# Reshaping a minibinder against an SMc04008-like domain-containing protein

Target, a bacterial SMc04008-like domain-containing protein: MTDTRTELEAAVFRRLVQHLRDRPEVQNIDLMNLAGFCRNCLSNWYADAAAEKGEPIDKEAARELVYGMPYAEWKARHQTEATPEQQAAFAAKQAAAHKA

Starting binder, a 63-residue minibinder: SLFLYAFYHAENPDARKFMRDEHDRILARRRAEGLSLSEEAVEADLDRAMRAYLQDNFGFPAQ

Predicted complex (target, then binder):
């Protein structure tokens, strides 16, 4: 992988993260139900990559990288309680994945 | 329960890793503290861990 490609990929990641920060009303449960990943997935993937490179970071530090604030603060400001419909959609996807 | 079982084997690698790590941690803690290792006792701990995970990550309501 060239330095240029690495820098382009990093720029896209920063753009993605900023795009999500600009839309805090979009709930992680909706992202998960729609696309199979959410903001916390990005933070976990970042922490996993850091550990793989021998430079592990704290899980909460990885969340701050993605959210731009402490995760507890983001939850208090933006996370809404999952509705029965959101919960049912989540449960249905878990059941379907298990059967496969 | 079926939901706990399905979540434990979720296609989502992050959730699956969390549950597997929690399962190991629960067994280690119970062994170190001399607590029951019965399937029922361990599953109760796993269910609590799953619910905490869902509440934290997705806003599921408290039980």
């Amino acid at each position: 992988m060239t330095d240029t490609r690495t820098e382009l990929e990093a720029a896209v990641f920063r753009r993605l993260v900023q795009h999500l920060r600009d839309r805090p009303e979009v709930q992680n449960i909706d992202l998960m139900n729609l696309a199979g990943f959410c903001r916390n997935c990005l933070s976990n993937w970042y922490a996993d990559a850091a550990a793989e490179k021998g430079e592990p970071i704290d899980k909460e530090a990885a969340r701050e990288l993605v959210y731009g604030m402490p995760y507890a603060e983001w939850k208090a400001r933006h996370q809404t309680e999952a509705t029965p419909e959101q919960q049912a959609a989540f449960a249905a996807k878990q059941a379907a994945a298990h059967k496969a | 329960s079926l939901f706990l079982y399905a979540f434990y084997h979720a296609e989502n690698p992050d959730a699956r890793k969390f549950m597997r790590d929690e399962h190991d941690r629960i067994l280690a803690r119970r062994r170190a503290e001399g607590l029951s290792l019965s399937e029922e006792a361990v599953e109760a701990d796993l269910d609590r861990a799953m619910r905490a995970y869902l509440q934290d990550n997705f806003g599921f309501p408290a039980q």

The site on the target combined nonpolar side chains, including Ile29, Met32 and Phe90, with polar ones such as Asn40 and Asn44 and the positively charged Arg63 and Lys75. A target loop running from Gln79 to Ala82 also offered backbone groups for hydrogen bonding. The binder met this surface with three helices and their adjoining loops.

All structures and binding changes here came from computer predictions of each variant's interface, not from measurement. Each design was built on, and compared with, the best one so far, called the reference.

## The binder's first loop and its helical contacts

The binder bearing p.Glu11Pro was predicted to outperform the starting design and became the reference. Both the old and new residues lay against target Ala97, so the contacts did not explain the gain. Proline may have helped by stiffening the loop between the binder's first two helices.

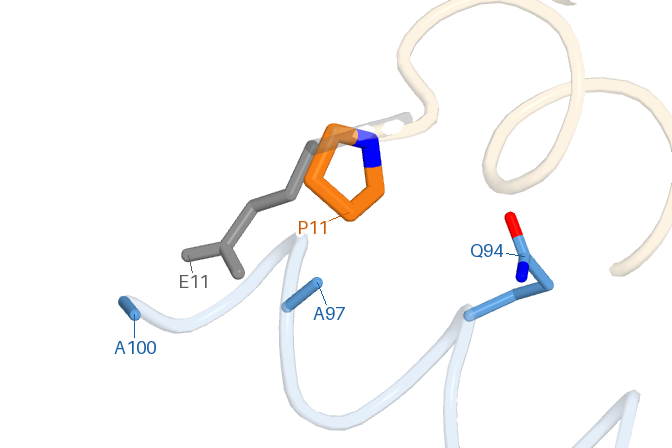
The p.Glu11Pro substitution near target Gln94, Ala97 and Ala100, with the old side chain gray, the new one orange and target residues blue. Here and below, any dashes link polar atoms that lie close in one sampled model; the text counts only contacts that most of the models share.

The thing to know about p.Asp56Asn is that it weakened the modelled interaction, and it was dropped. In the binder's third helix, Asp56 had formed salt bridges with target Arg63 and Lys75. Asparagine kept the backbone hydrogen bond to target Tyr71 but lost both bridges. The two residues are similar in size, which pointed to the missing negative charge as the cause.

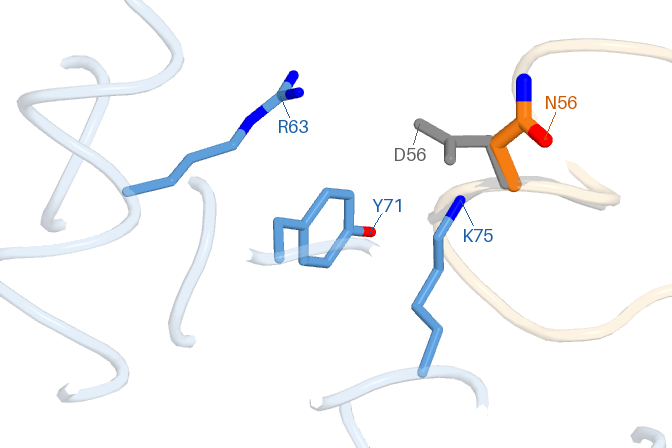
The p.Asp56Asn substitution beside target Arg63, Tyr71 and Lys75.

Checked in silico, p.Ala15Ile looked like an upgrade and joined Pro11 in the reference. Ala15, in the binder's second helix, had made no consistent contact, whereas the longer isoleucine reached target Phe90, plausibly burying more nonpolar surface. Nearby, binder Asn12 gained contact with target Met32 and a hydrogen bond to the backbone of target Gly36, while the first helix gave up some packing.

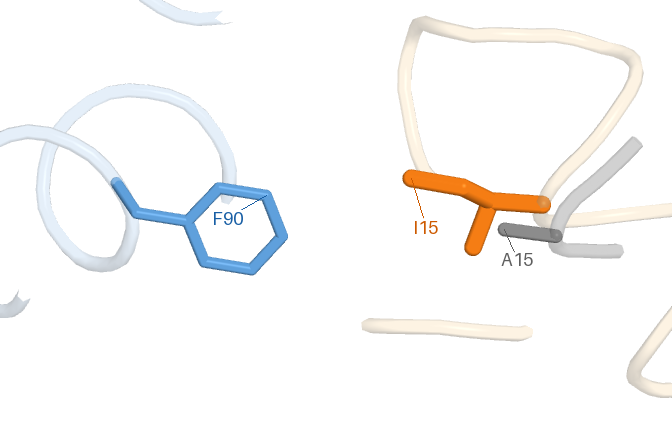
The p.Ala15Ile substitution beside target Phe90.

## The binder's tail and the target's Gln79–Ala82 loop

The p.Gly59Asp variant was predicted to bind far less strongly and was discarded. Binder Gly59, just past the third helix, had hydrogen-bonded through its backbone to target Gln79 and Ala82. Aspartate kept the Ala82 bond, added one to the backbone of target Glu81 and pressed against target Gln79, Thr80 and Glu81, but lost the Gln79 bond. A side chain may have crowded this close approach between the chains.

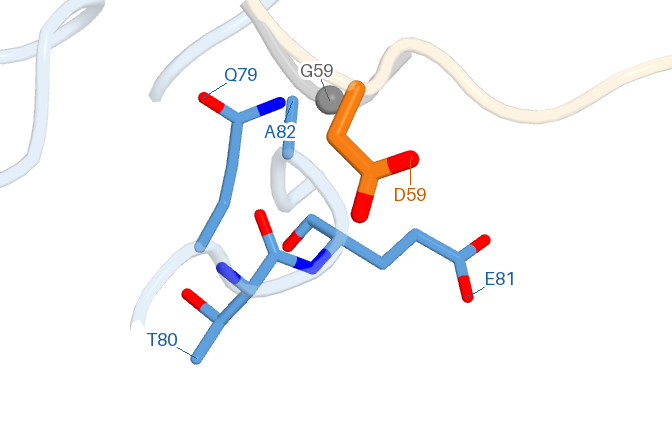
The p.Gly59Asp substitution beside target Gln79, Thr80, Glu81 and Ala82.

The binder bearing p.Phe7Asn and p.Gly59Phe underperformed the reference in the prediction, and neither substitution was kept. In the first helix, position 7 traded packing against target Phe90 for a hydrogen bond to target Gln94. Phe59 leaned on the target loop as aspartate had, again without the Gln79 bond. Either change could have been responsible.

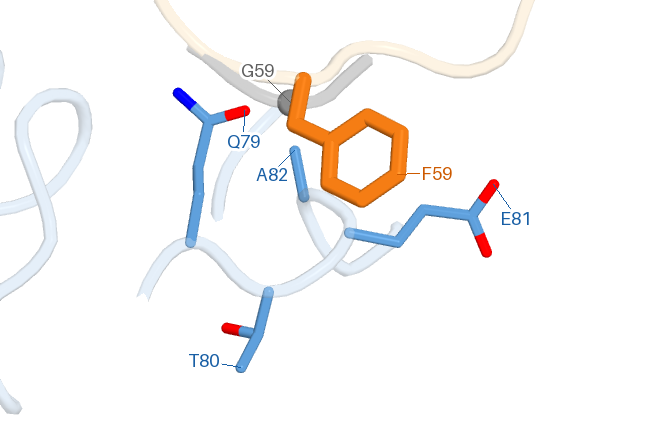
The p.Gly59Phe substitution beside target Gln79, Thr80, Glu81 and Ala82.

## Polar patches around target Asn44 and Arg63

As for p.Asn57Asp, it left the computed interaction about the same, so the reference stood. At the end of the binder's third helix, aspartate preserved asparagine's hydrogen bond to target Asn40 and added a salt bridge with target Arg63. That residue already paired with binder Asp56, so a second acid may have had little to add. Contacts elsewhere were both gained and lost.

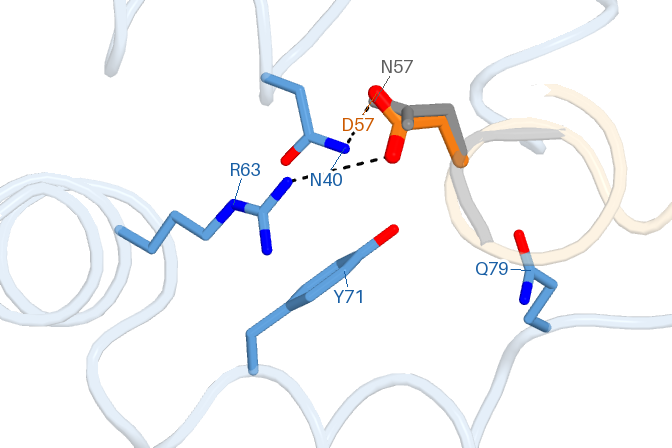
The p.Asn57Asp substitution among target Asn40, Arg63, Tyr71 and Gln79.

Checked in silico, p.Tyr5Leu with p.Asp14Trp looked like a large downgrade, and the pair was rejected. Leu5, in the binder's first helix, lost tyrosine's contact with target His98. In the second helix, Asp14 had touched target Cys41 and hydrogen-bonded to target Asn44 and Trp45, despite lying near the like-charged target Asp48. Tryptophan rested against Asn44, Trp45 and Asp48 but made neither bond. That loss was a plausible cause, though it was not tested alone.

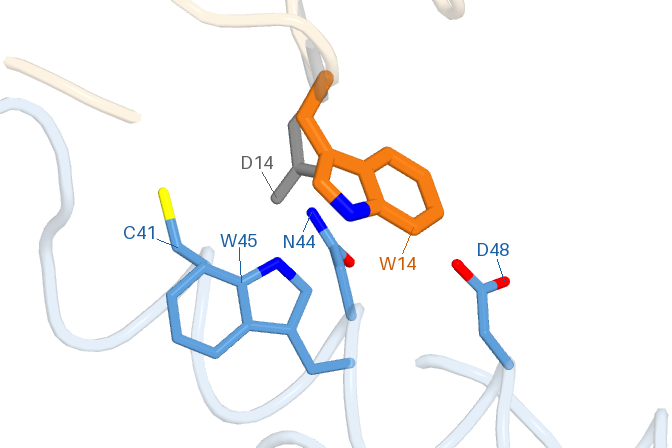
The p.Asp14Trp substitution beside target Cys41, Asn44, Trp45 and Asp48.

The p.Asp56Asn variant, now built on the reference containing Ile15, was again expected to bind less strongly and was set aside. This time asparagine hydrogen-bonded to target Lys75, but a neutral bond apparently could not replace the salt bridges to target Arg63 and Lys75.

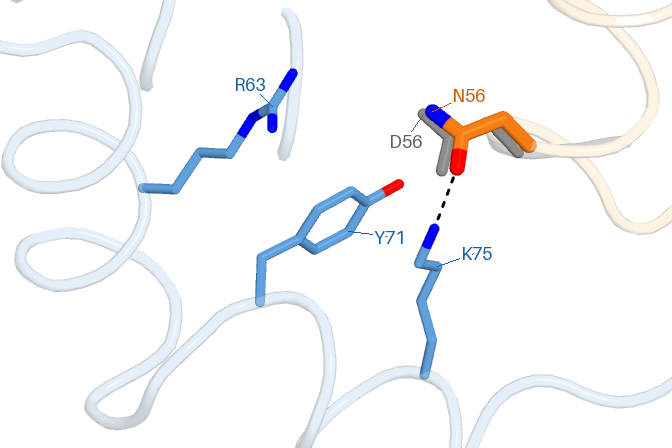
The p.Asp56Asn substitution in the Ile15 background, beside target Arg63, Tyr71 and Lys75.

## The turn after the third helix and the target's nonpolar patch

The binder bearing p.Gly59Leu was predicted to fall far short of the reference and was not retained. Leucine contacted target Gln79, Thr80 and Glu81 and kept the Ala82 bond, but lost glycine's bond to Gln79. Acidic, aromatic and aliphatic replacements had now all appeared in weaker designs. This suggested a need for glycine's small size, or for backbone angles that other residues adopt with difficulty.

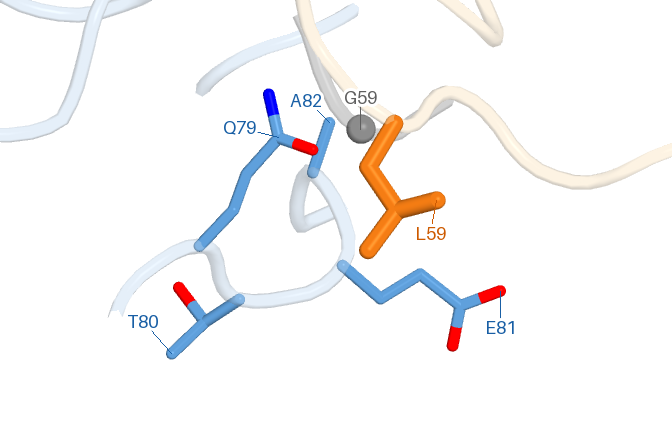
The p.Gly59Leu substitution beside target Gln79, Thr80, Glu81 and Ala82.

The thing to know about p.Asp14Phe with p.Phe58Trp is that together they greatly weakened the modelled interaction, so both were dropped. Phe14 stayed against target Cys41, Asn44 and Trp45 without aspartate's hydrogen bonds. Binder Phe58, in the third helix, had nestled among target Asn28, Ile29, Met32 and Phe90. Tryptophan kept these neighbors and added target Cys38, but binder Ile15 lost contact with Phe90, and binder Asp56 and Gly59 lost their bonds to target Gln79. The larger ring may have displaced its surroundings, although the two substitutions could not be separated.

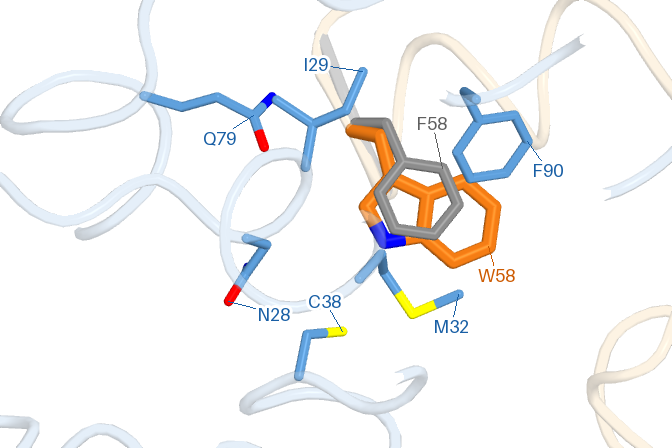
The p.Phe58Trp substitution among target Asn28, Ile29, Met32, Cys38, Gln79 and Phe90.

Checked in silico, p.Phe58Gln alone looked like a severe downgrade and went no further. Glutamine still touched target Ile29 and Phe90 and hydrogen-bonded to the Ile29 backbone, but no longer reached target Asn28 or Met32. A flexible polar side chain was probably a poor substitute for a flat ring in this largely nonpolar spot.

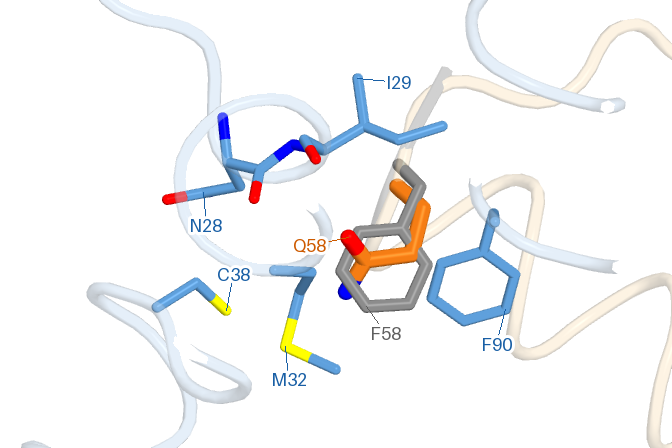
The p.Phe58Gln substitution among target Asn28, Ile29, Met32, Cys38 and Phe90.

## Around the target helix carrying Phe90

The variant with p.Ile15Leu and p.Leu54Pro was predicted to bind far less strongly and was discarded. Binder Ile15 and Leu54 had both rested on target Phe90, but the variant could not be placed reliably on the target, leaving its contacts unknown. Proline lacks the backbone hydrogen that a helix needs and may have disrupted the third helix. A contribution from Leu15 could not be excluded.

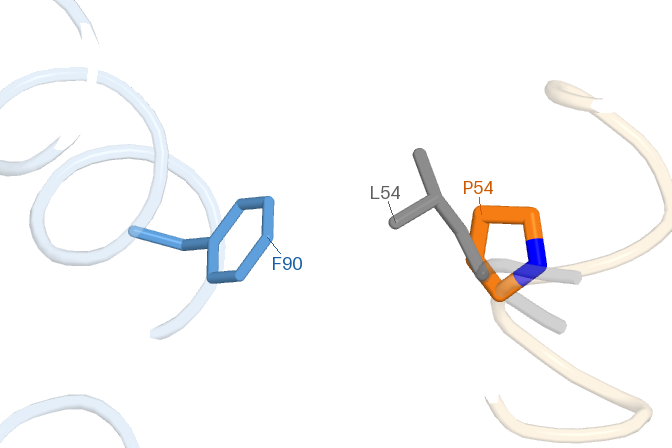
The p.Leu54Pro substitution near target Phe90, with the variant laid onto the reference's pose.

The binder bearing p.Tyr5Asp and p.Phe60Ile outperformed the reference in the prediction, and both substitutions were carried forward. Asp5 gave up tyrosine's contact with target His98, showing that a better design was possible without it. In the binder's tail, Ile60 touched the same target residues as phenylalanine had: Ile29, Gln87 and Phe90. Binder Phe7 also gained contact with target Gln94. The contacts offered no clear explanation, and neither substitution could be credited alone.

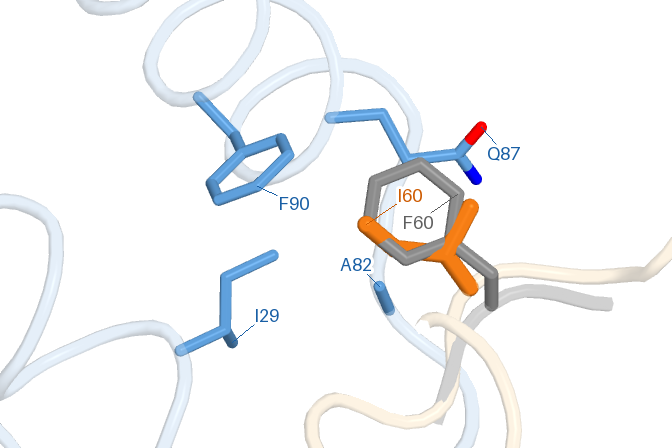
The p.Phe60Ile substitution among target Ile29, Ala82, Gln87 and Phe90.

With p.Ala10Leu, the computed interaction weakened sharply, and the reference was unchanged. Ala10, in the binder's first loop, had only grazed target Gln94. Leucine packed against it, but binder Pro11 lost its own Gln94 contact and binder Phe7 lost target Phe90. The added bulk may have wedged these neighbors away from the target helix.

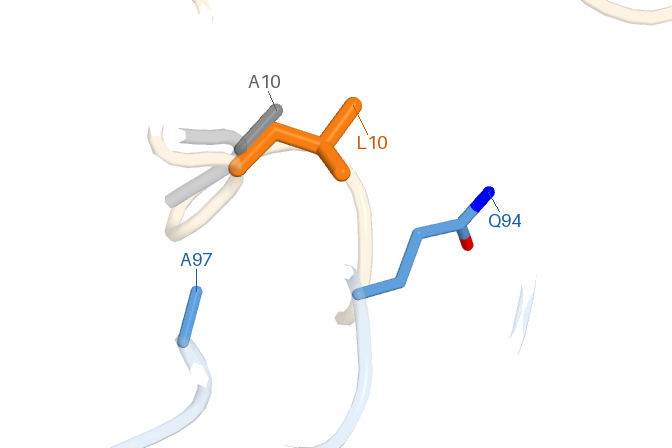
The p.Ala10Leu substitution beside target Gln94 and Ala97.

Checked in silico, p.Ile60Gln looked like a downgrade, so Ile60 stayed. Glutamine retained contact with target Ile29 and Gln87 but lost target Phe90. Phenylalanine and isoleucine had both reached that ring, suggesting that the position suited a nonpolar side chain, whether aromatic or not.

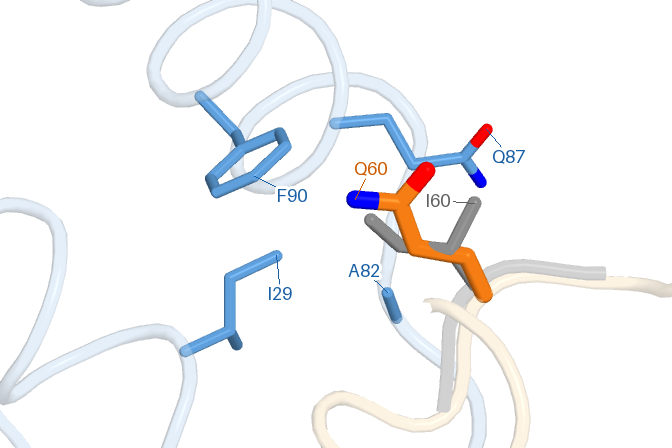
The p.Ile60Gln substitution among target Ile29, Ala82, Gln87 and Phe90.

## Target Met32 and the Arg63–Lys75 pair

The variant with p.Asn12Phe and p.Phe58Tyr was expected to bind much less strongly and was rejected. In the binder's first loop, Phe12 touched target Met32, Gly36, Phe90 and Lys93 but lacked asparagine's hydrogen bond to the Gly36 backbone. Tyr58 gained target Cys38 and lost Phe90, perhaps shifting to accommodate its hydroxyl. Binder Asp56 also lost its salt bridge to target Arg63. Either substitution could have driven the decline.

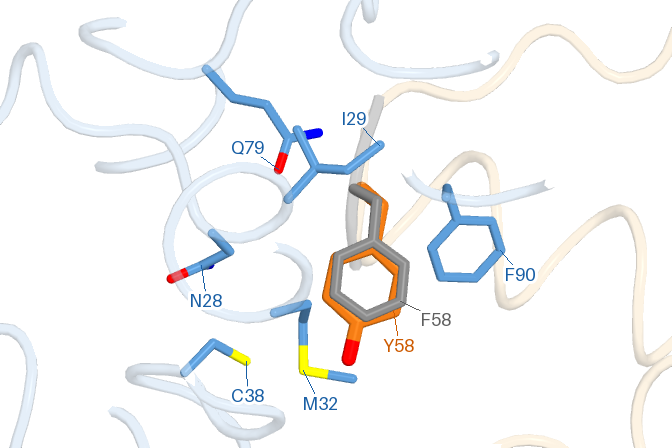
The p.Phe58Tyr substitution among target Asn28, Ile29, Met32, Cys38, Gln79 and Phe90.

The binder bearing p.Asp56Ile was predicted to underperform the reference and was dropped. Isoleucine made backbone hydrogen bonds to target Tyr71 and Gln79 but could not form salt bridges with target Arg63 and Lys75. As with asparagine, losing the charge was the likely cause.

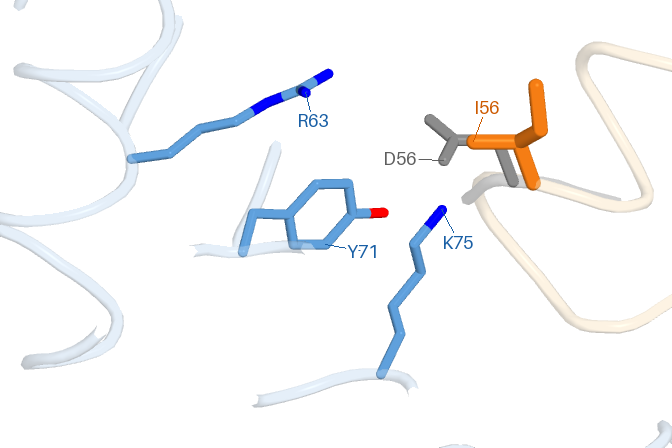
The p.Asp56Ile substitution beside target Arg63, Tyr71 and Lys75.

## The interface as a whole

The best design carried p.Tyr5Asp, p.Glu11Pro, p.Ala15Ile and p.Phe60Ile. It was predicted to bind far better than the starting binder, with a confidently modelled interface.

Final binder: SLFLDAFYHAPNPDIRKFMRDEHDRILARRRAEGLSLSEEAVEADLDRAMRAYLQDNFGIPAQ

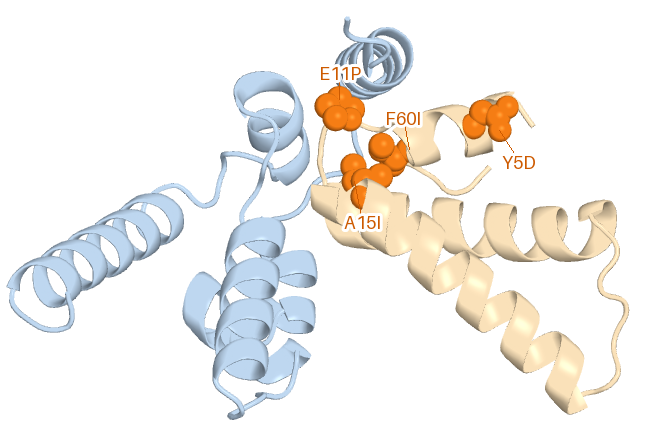
The final complex, with the target pale blue, the binder pale orange and side chains that differ from the start shown as orange spheres.

The predictions favored nonpolar packing around target Phe90, supplied by binder Phe7, Ile15, Leu54, Phe58 and Ile60, with the last two also covering target Ile29. Phenylalanine was preferred at binder position 58: glutamine fared poorly there, as did tryptophan and tyrosine in paired substitutions. The first loop did best with a small Ala10 followed by Pro11.

At the polar patches, the predictions favored a negative charge at binder position 56 to meet target Arg63 and Lys75, while position 57 accepted asparagine or aspartate opposite target Asn40. Evidence from paired substitutions also supported keeping the small hydrogen-bonding side chains of binder Asn12, facing target Gly36, and Asp14, facing target Asn44 and Trp45. Glycine was favored at binder position 59, against the target loop.

The predictions argued against bulk at binder position 10, any tested side chain at 59, glutamine at 58 or 60, a neutral residue at 56 and, less directly, proline within the third helix. Extra contacts were no guarantee of better predicted binding, especially when they came at the expense of existing ones.